# Substitutions in a minibinder against a Uma2 family endonuclease

The target was the Uma2 family endonuclease from Nocardia amikacinitolerans.

Target sequence: MMVETDVDVRLSDVPLSLRRPDVVVYRCLDDDSKLYADDSVLVVEIVSPDSSHHTDTVEKKAAYAVAGIPVYLIVFLTEAGDGIGQIEEYRLSEGRYHLVGLHTRRLTLDVPIPVDIAFGDLTTA

Starting binder sequence: MKIKQKISKDFSISANLPKKGTATVEIETKDKKITYEFPASKKASASAVLAIALAAKLAMKQKGIKKRIKIKIKN

The two are predicted to dock like this:
């Protein structure tokens, strides 16, 4: 598995659709291969509490669901923007994301990869 | 396995992820140094790699920096 920041993920070839998630987890690829949604097991979007990102977040969520990415995390920053306030965990079922977890002090996942991260460990004073 | 990446003058990541023993991850910004120490395992390695990516993204967003970080999770 690979973890990469700010890389283009191809959601479709025709019509061409690309999104650049904040973080993507995907299966290992050949060096010159393009990264597709089918290669991706988890995408993460980091949003501030400011309202300007709401429409873009809704559009991205829908695009990732249509592309078939199995797990999607929305990371909400604190009001100060210096850390993680909460994480919403979505899993894909029947072409739609369903909220399966609201994480408030730490992120724990078993799927698609085992994760246990305390929010306090990621503060950027 | 060892990782060392200088993302900017004031932002660096280093990690030592051995097959056995203690794994360490250090994220250093201008004002802050974050250190993880945990037993080496598949779960610990995946958590460490994702934590590195998230911490880097948080720090980069504060500084208006967009740099690509790519890390392999080893079995």
């Amino acid at each position: 598995m690979m973890v990469e920041t700010d890389v283009d993920v191809r959601l479709s070839d025709v019509p061409l659709s690309l999104r650049r998630p904040d973080v993507v987890v995907y299966r290992c690829l050949d060096d010159d291969s393009k990264l597709y949604a089918d290669d991706s097991v988890l995408v993460v979007e980091i949003v501030s509490p400011d309202s300007s990102h709401h429409t873009d977040t809704v559009e991205k969520k829908a695009a990732y669901a249509v592309a078939g990415i199995p797990v999607y995390l929305i990371v909400f920053l604190t009001e100060a923007g210096d850390g993680i306030g909460q994480i919403e965990e979505y899993r894909l079922s029947e072409g739609r994301y369903h909220l399966v977890g609201l994480h408030t002090r730490r992120l724990t996942l078993d799927v698609p990869i085992p994760v246990d991260i305390a929010f306090g460990d990621l503060t950027t004073a | 396995m060892k990782i060392k990446q200088k993302i900017s003058k004031d932002f660096s990541i280093s990690a030592n992820l051995p097959k056995k023993g203690t794994a360490t991850v250090e994220i250093e910004t201008k004002d802050k140094k974050i250190t993880y120490e945990f037993p080496a395992s598949k779960k610990a390695s995946a958590s460490a790699v994702l934590a590195i990516a998230l911490a880097a993204k948080l720090a980069m967003k504060q500084k208006g920096i967009k740099k690509r970080i790519k890390i392999k999770i080893k079995n």

Every structure and binding outcome described here was predicted by computer rather than measured.

## 1. A46V+I73M

Predicted binding was weaker with A46V+I73M, so the starting design remained the parent sequence. Binder A46, on the helix, had only grazed target I113 and P114, while loop residue I73 lay against target M1 and V3. The variant could not be placed reliably, and neither substitution could be blamed individually.

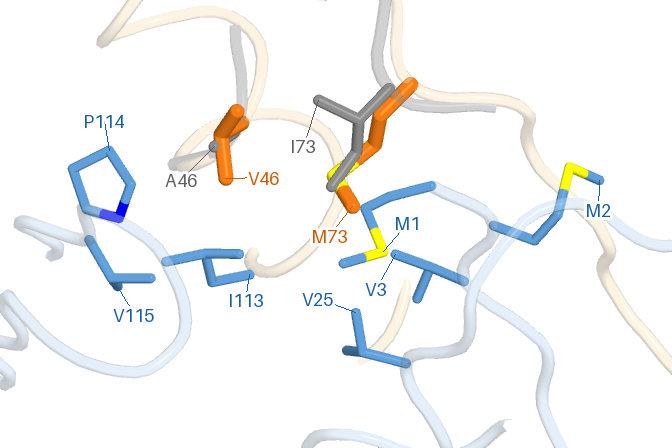
A46V and I73M near target M1, V3, I113 and P114, with old side chains gray, new ones orange and target residues blue. Here and below, any dashes link polar atoms that lie close in one sampled model; the text counts only contacts that most of the models share.

## 2. L50A+R68Q

L50A+R68Q made predicted binding much weaker and was discarded. The binder's helical L50 had covered target V115 and I117, and its loop residue R68 had formed a salt bridge with target E4. No dependable complex emerged; losing hydrophobic bulk, positive charge or both may have been responsible.

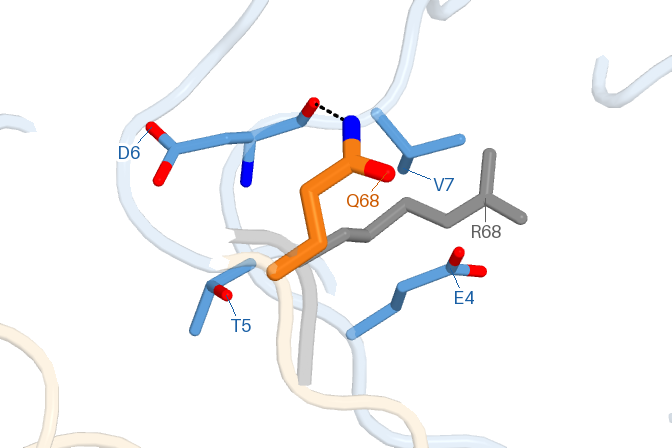
R68Q beside target E4, T5, D6 and V7.

## 3. L54F

With L54F, predicted binding was essentially unchanged. On the binder helix, leucine had touched target L122, while phenylalanine also reached target V23, V44, I84, L107 and I117. This hydrophobic pocket apparently had room for a ring, but the added contacts brought no clear benefit, and L54 stayed.

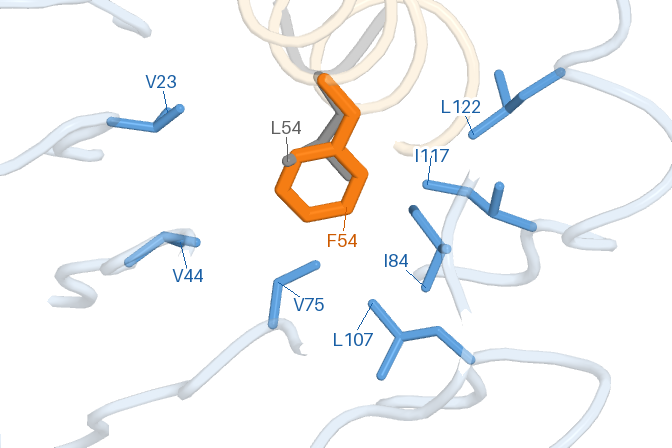
L54F among target V23, V44, I84, L107, I117 and L122.

## 4. S47L+L58N

Much weaker predicted binding ruled out S47L+L58N. In the parent sequence's helix, S47 hydrogen-bonded to the backbone of target D116, and L58 rested against target I84 and L122. The variant's placement was uncertain, and this pair alone could not show which substitution mattered.

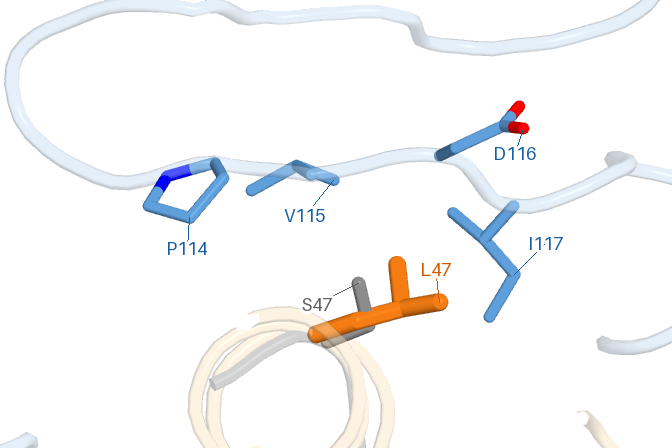
S47L near target P114, V115, D116 and I117.

## 5. K43P+S47R

The K43P+S47R variant was predicted to bind more weakly and was dropped. Binder loop residue K43 had leaned on target P114, near the hydrogen bond from binder S47 to target D116. Proline may have constrained the loop, or arginine crowded the interface, but there was no trustworthy pose to check.

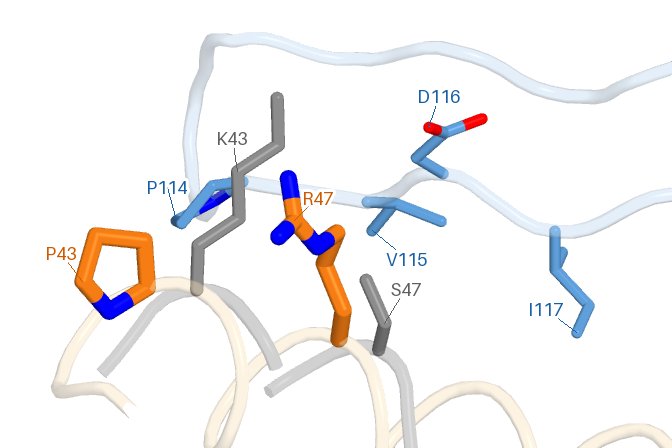
K43P and S47R alongside target P114 through I117.

## 6. S47L

S47L alone left predicted binding about level and was not adopted. The hydrogen bond to target D116 gave way to packing against target L109, while binder L50 moved from target V115 and I117 to target L42. The serine's bond therefore seemed dispensable.

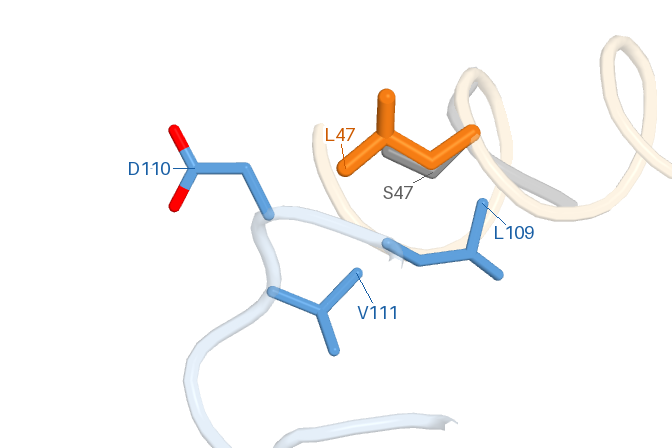
S47L near target L109, D110 and V111, with the old binder overlaid on the new pose.

## 7. L58N

On its own, L58N gave much weaker predicted binding and was rejected. No reliable arrangement was found, plausibly because a polar amide suited target I84 and L122 poorly compared with leucine. This substitution was enough to account for the loss in variant 4.

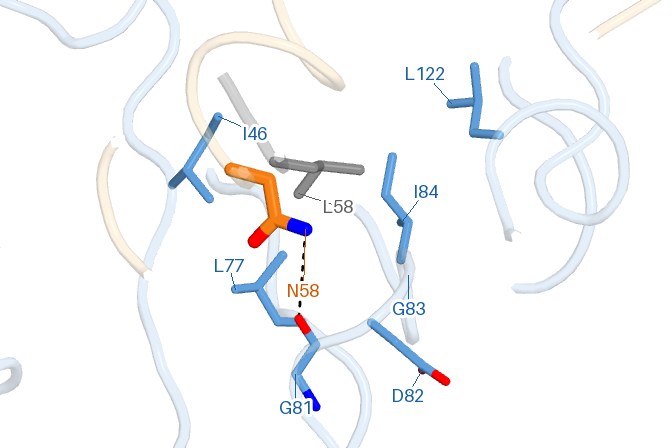
L58N surrounded by target I46, L77, I84 and L122.

## 8. I69Q

Predicted binding became much weaker with I69Q, so isoleucine stayed. This binder strand residue had hydrogen-bonded to target T5 through its backbone, which glutamine could in principle also do. Those contacts did not explain the loss, and the variant had no convincing placement.

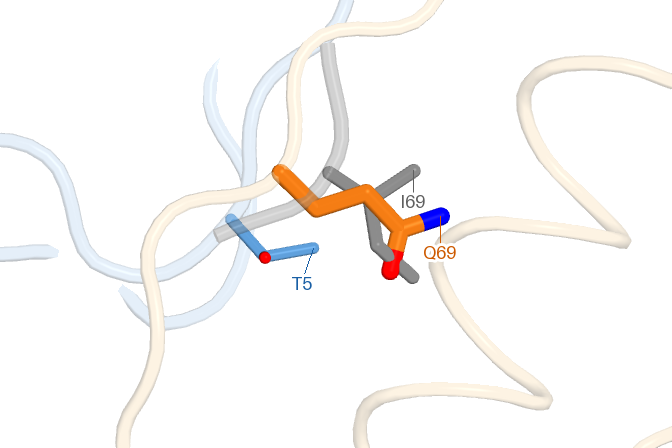
I69Q next to target T5.

## 9. I69N

I69N also led to weaker predicted binding and was set aside. The complex was too uncertain to tell whether the bonds to target T5 survived. Two unfavorable amides suggested that a hydrophobic side chain helped hold this binder strand in position.

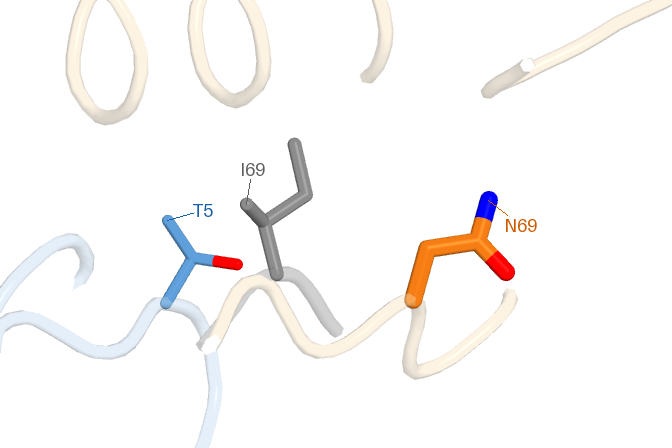
I69N beside target T5, with the variant overlaid on the earlier design's pose.

## 10. I34F+L58I

I34F+L58I produced stronger predicted binding and became the parent sequence. On a binder strand, I34 had only skimmed target D121 and T123, whereas F34 settled against target T124. Binder I58 kept the contact with target I84 and exchanged target L122 for L77, D82 and G83. Binder Q62 also gained packing against target G81 and D82. A closer fit to these target loops may have helped, though neither substitution was tested alone.

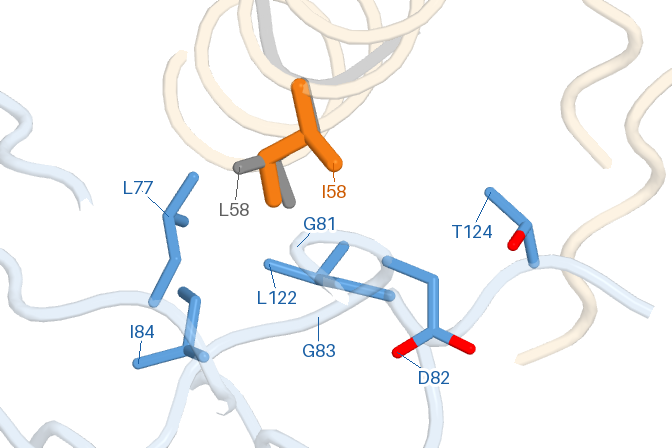
L58I among target L77, D82, G83, I84 and L122.

## 11. Y36I+I71L

Y36I+I71L made little difference to predicted binding, and neither strand substitution was kept. Binder I36 retained tyrosine's contacts with target D121 and L122 but lost target T123. Binder L71 preserved the backbone pairing with target V3, consistent with a conservative exchange.

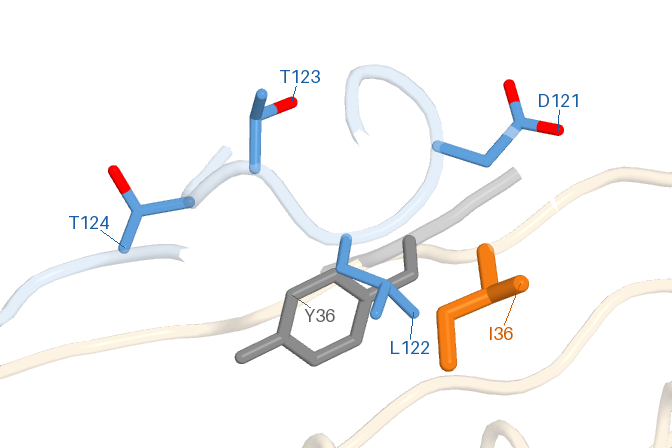
Y36I beside target D121 through T124.

## 12. A53T+K72D

Predicted binding held steady with A53T+K72D, leaving the parent sequence in place. On the binder helix, T53 added target V3 to alanine's contact with target V23. Binder strand position 72 still touched target M2 after the charge reversal, suggesting that its charge mattered little.

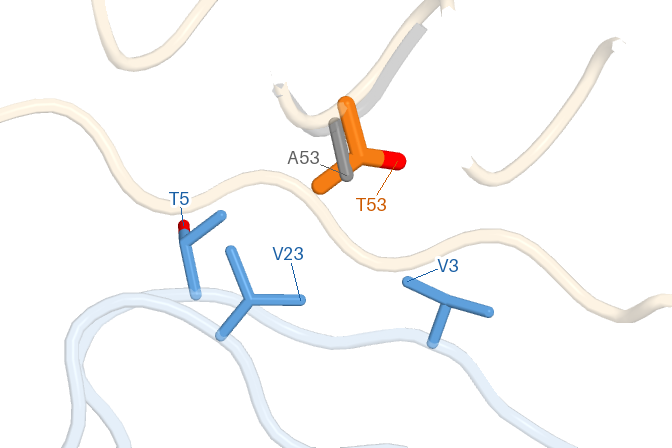
A53T near target V3, T5 and V23.

## 13. I69L

I69L roughly matched the parent sequence in predicted binding and was not taken up. Leucine maintained the backbone hydrogen bonds to target T5. Its tolerance, unlike that of the amides, fitted a preference for a hydrophobic residue here.

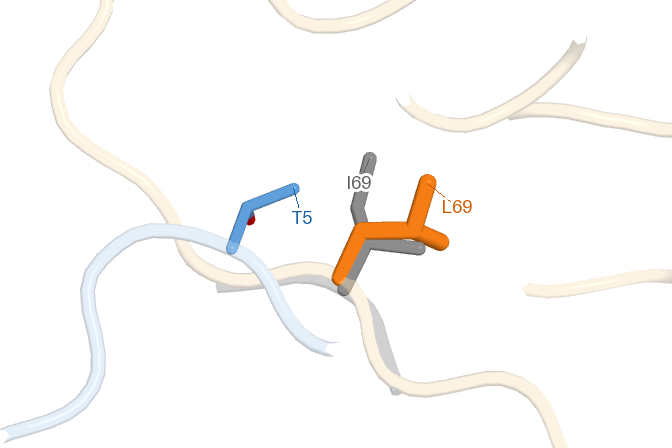
I69L next to target T5.

## 14. K63M

Stronger predicted binding followed K63M, which joined the parent sequence. Neither lysine nor methionine at this binder helix position touched the target consistently. Elsewhere, binder K61 gained a hydrogen bond to the backbone of target I46. Binder R68 lost its proximity to the like-charged target R20, but also its packing against target E4 and its bond to the backbone of target D6. The benefit was presumably indirect.

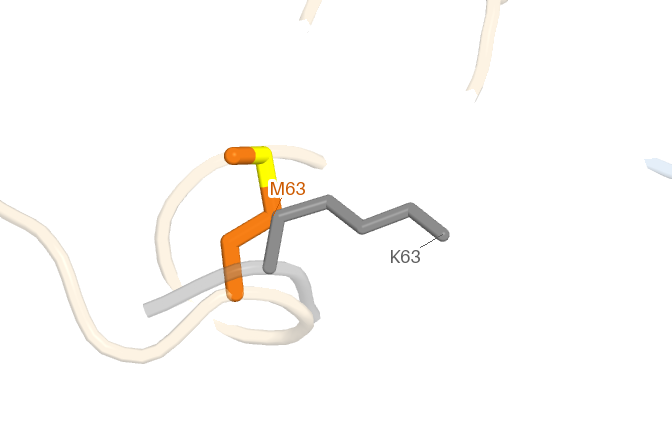
K63M, with no target residue close enough to be drawn.

## 15. I58W

After I58W, predicted binding was about the same, so I58 was retained. Tryptophan gave up target I84, reached target T124 and hydrogen-bonded to the backbone of target G81. Binder K33 and T35 gained backbone pairing with the target's tail, while binder A51 and L54 lost target I117 and L122, respectively. These changes may have cancelled out.

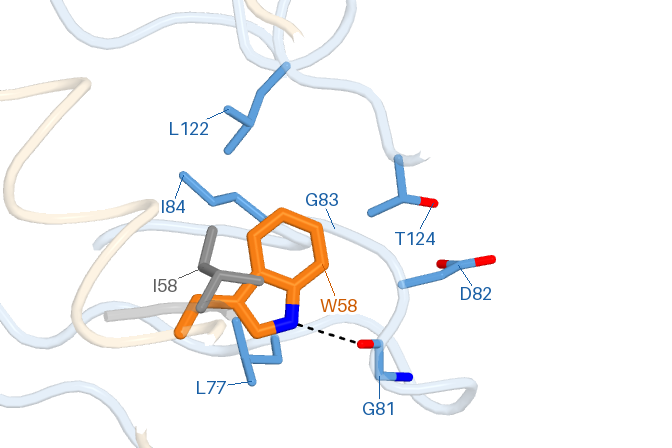
I58W among target L77, G81, D82, G83, I84 and T124.

## 16. I69L

In the parent sequence now carrying M63, I69L made predicted binding stronger and was kept. The backbone bonds to target T5 were unchanged, so the contacts did not explain the gain. The contrast with variant 13 could reflect a dependence on M63 or variability between predictions.

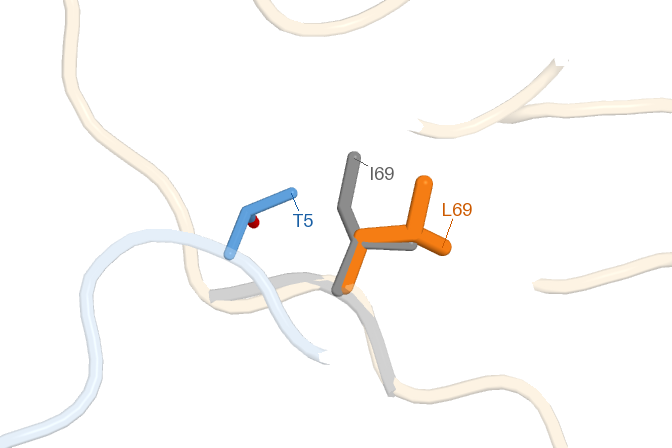
I69L alongside target T5.

## The final design and what the target favored

The best design carried I34F+L58I+K63M+I69L, with a confidently modelled interface and much stronger predicted binding than the start.

Final binder sequence: MKIKQKISKDFSISANLPKKGTATVEIETKDKKFTYEFPASKKASASAVLAIALAAKIAMKQMGIKKRLKIKIKN

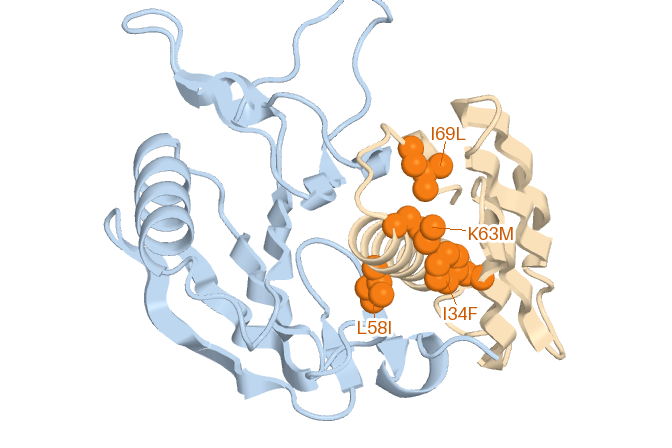
The whole final complex, with the target pale blue, the binder pale orange and side chains that differ from the start as orange spheres.

The predictions favored a binder helix with a hydrophobic face: V49 and A53 against target V3 and V23, L50 and A51 around target I117, and L54 against target L122. Binder position 58, facing target L77 and the loop around G83, accepted leucine, isoleucine or tryptophan. Positive side chains met the target's acidic residues, with binder K57 and K61 at target D22, binder R68 at target E4 and binder K43 at target D110, although none was tested alone.

Binder residues 69, 71 and 73 paired through their backbones with target T5, V3 and M1, and position 69 did best with leucine or isoleucine. Another binder strand met the target's tail through T35, Y36 and F38. Methionine was preferred to lysine at binder position 63, despite making no steady contact.

The clearest things to avoid, according to the predictions, were polar amides at binder positions 58 and 69. Larger aromatic rings at 54 or 58 were tolerated, but their new contacts did not make predicted binding stronger.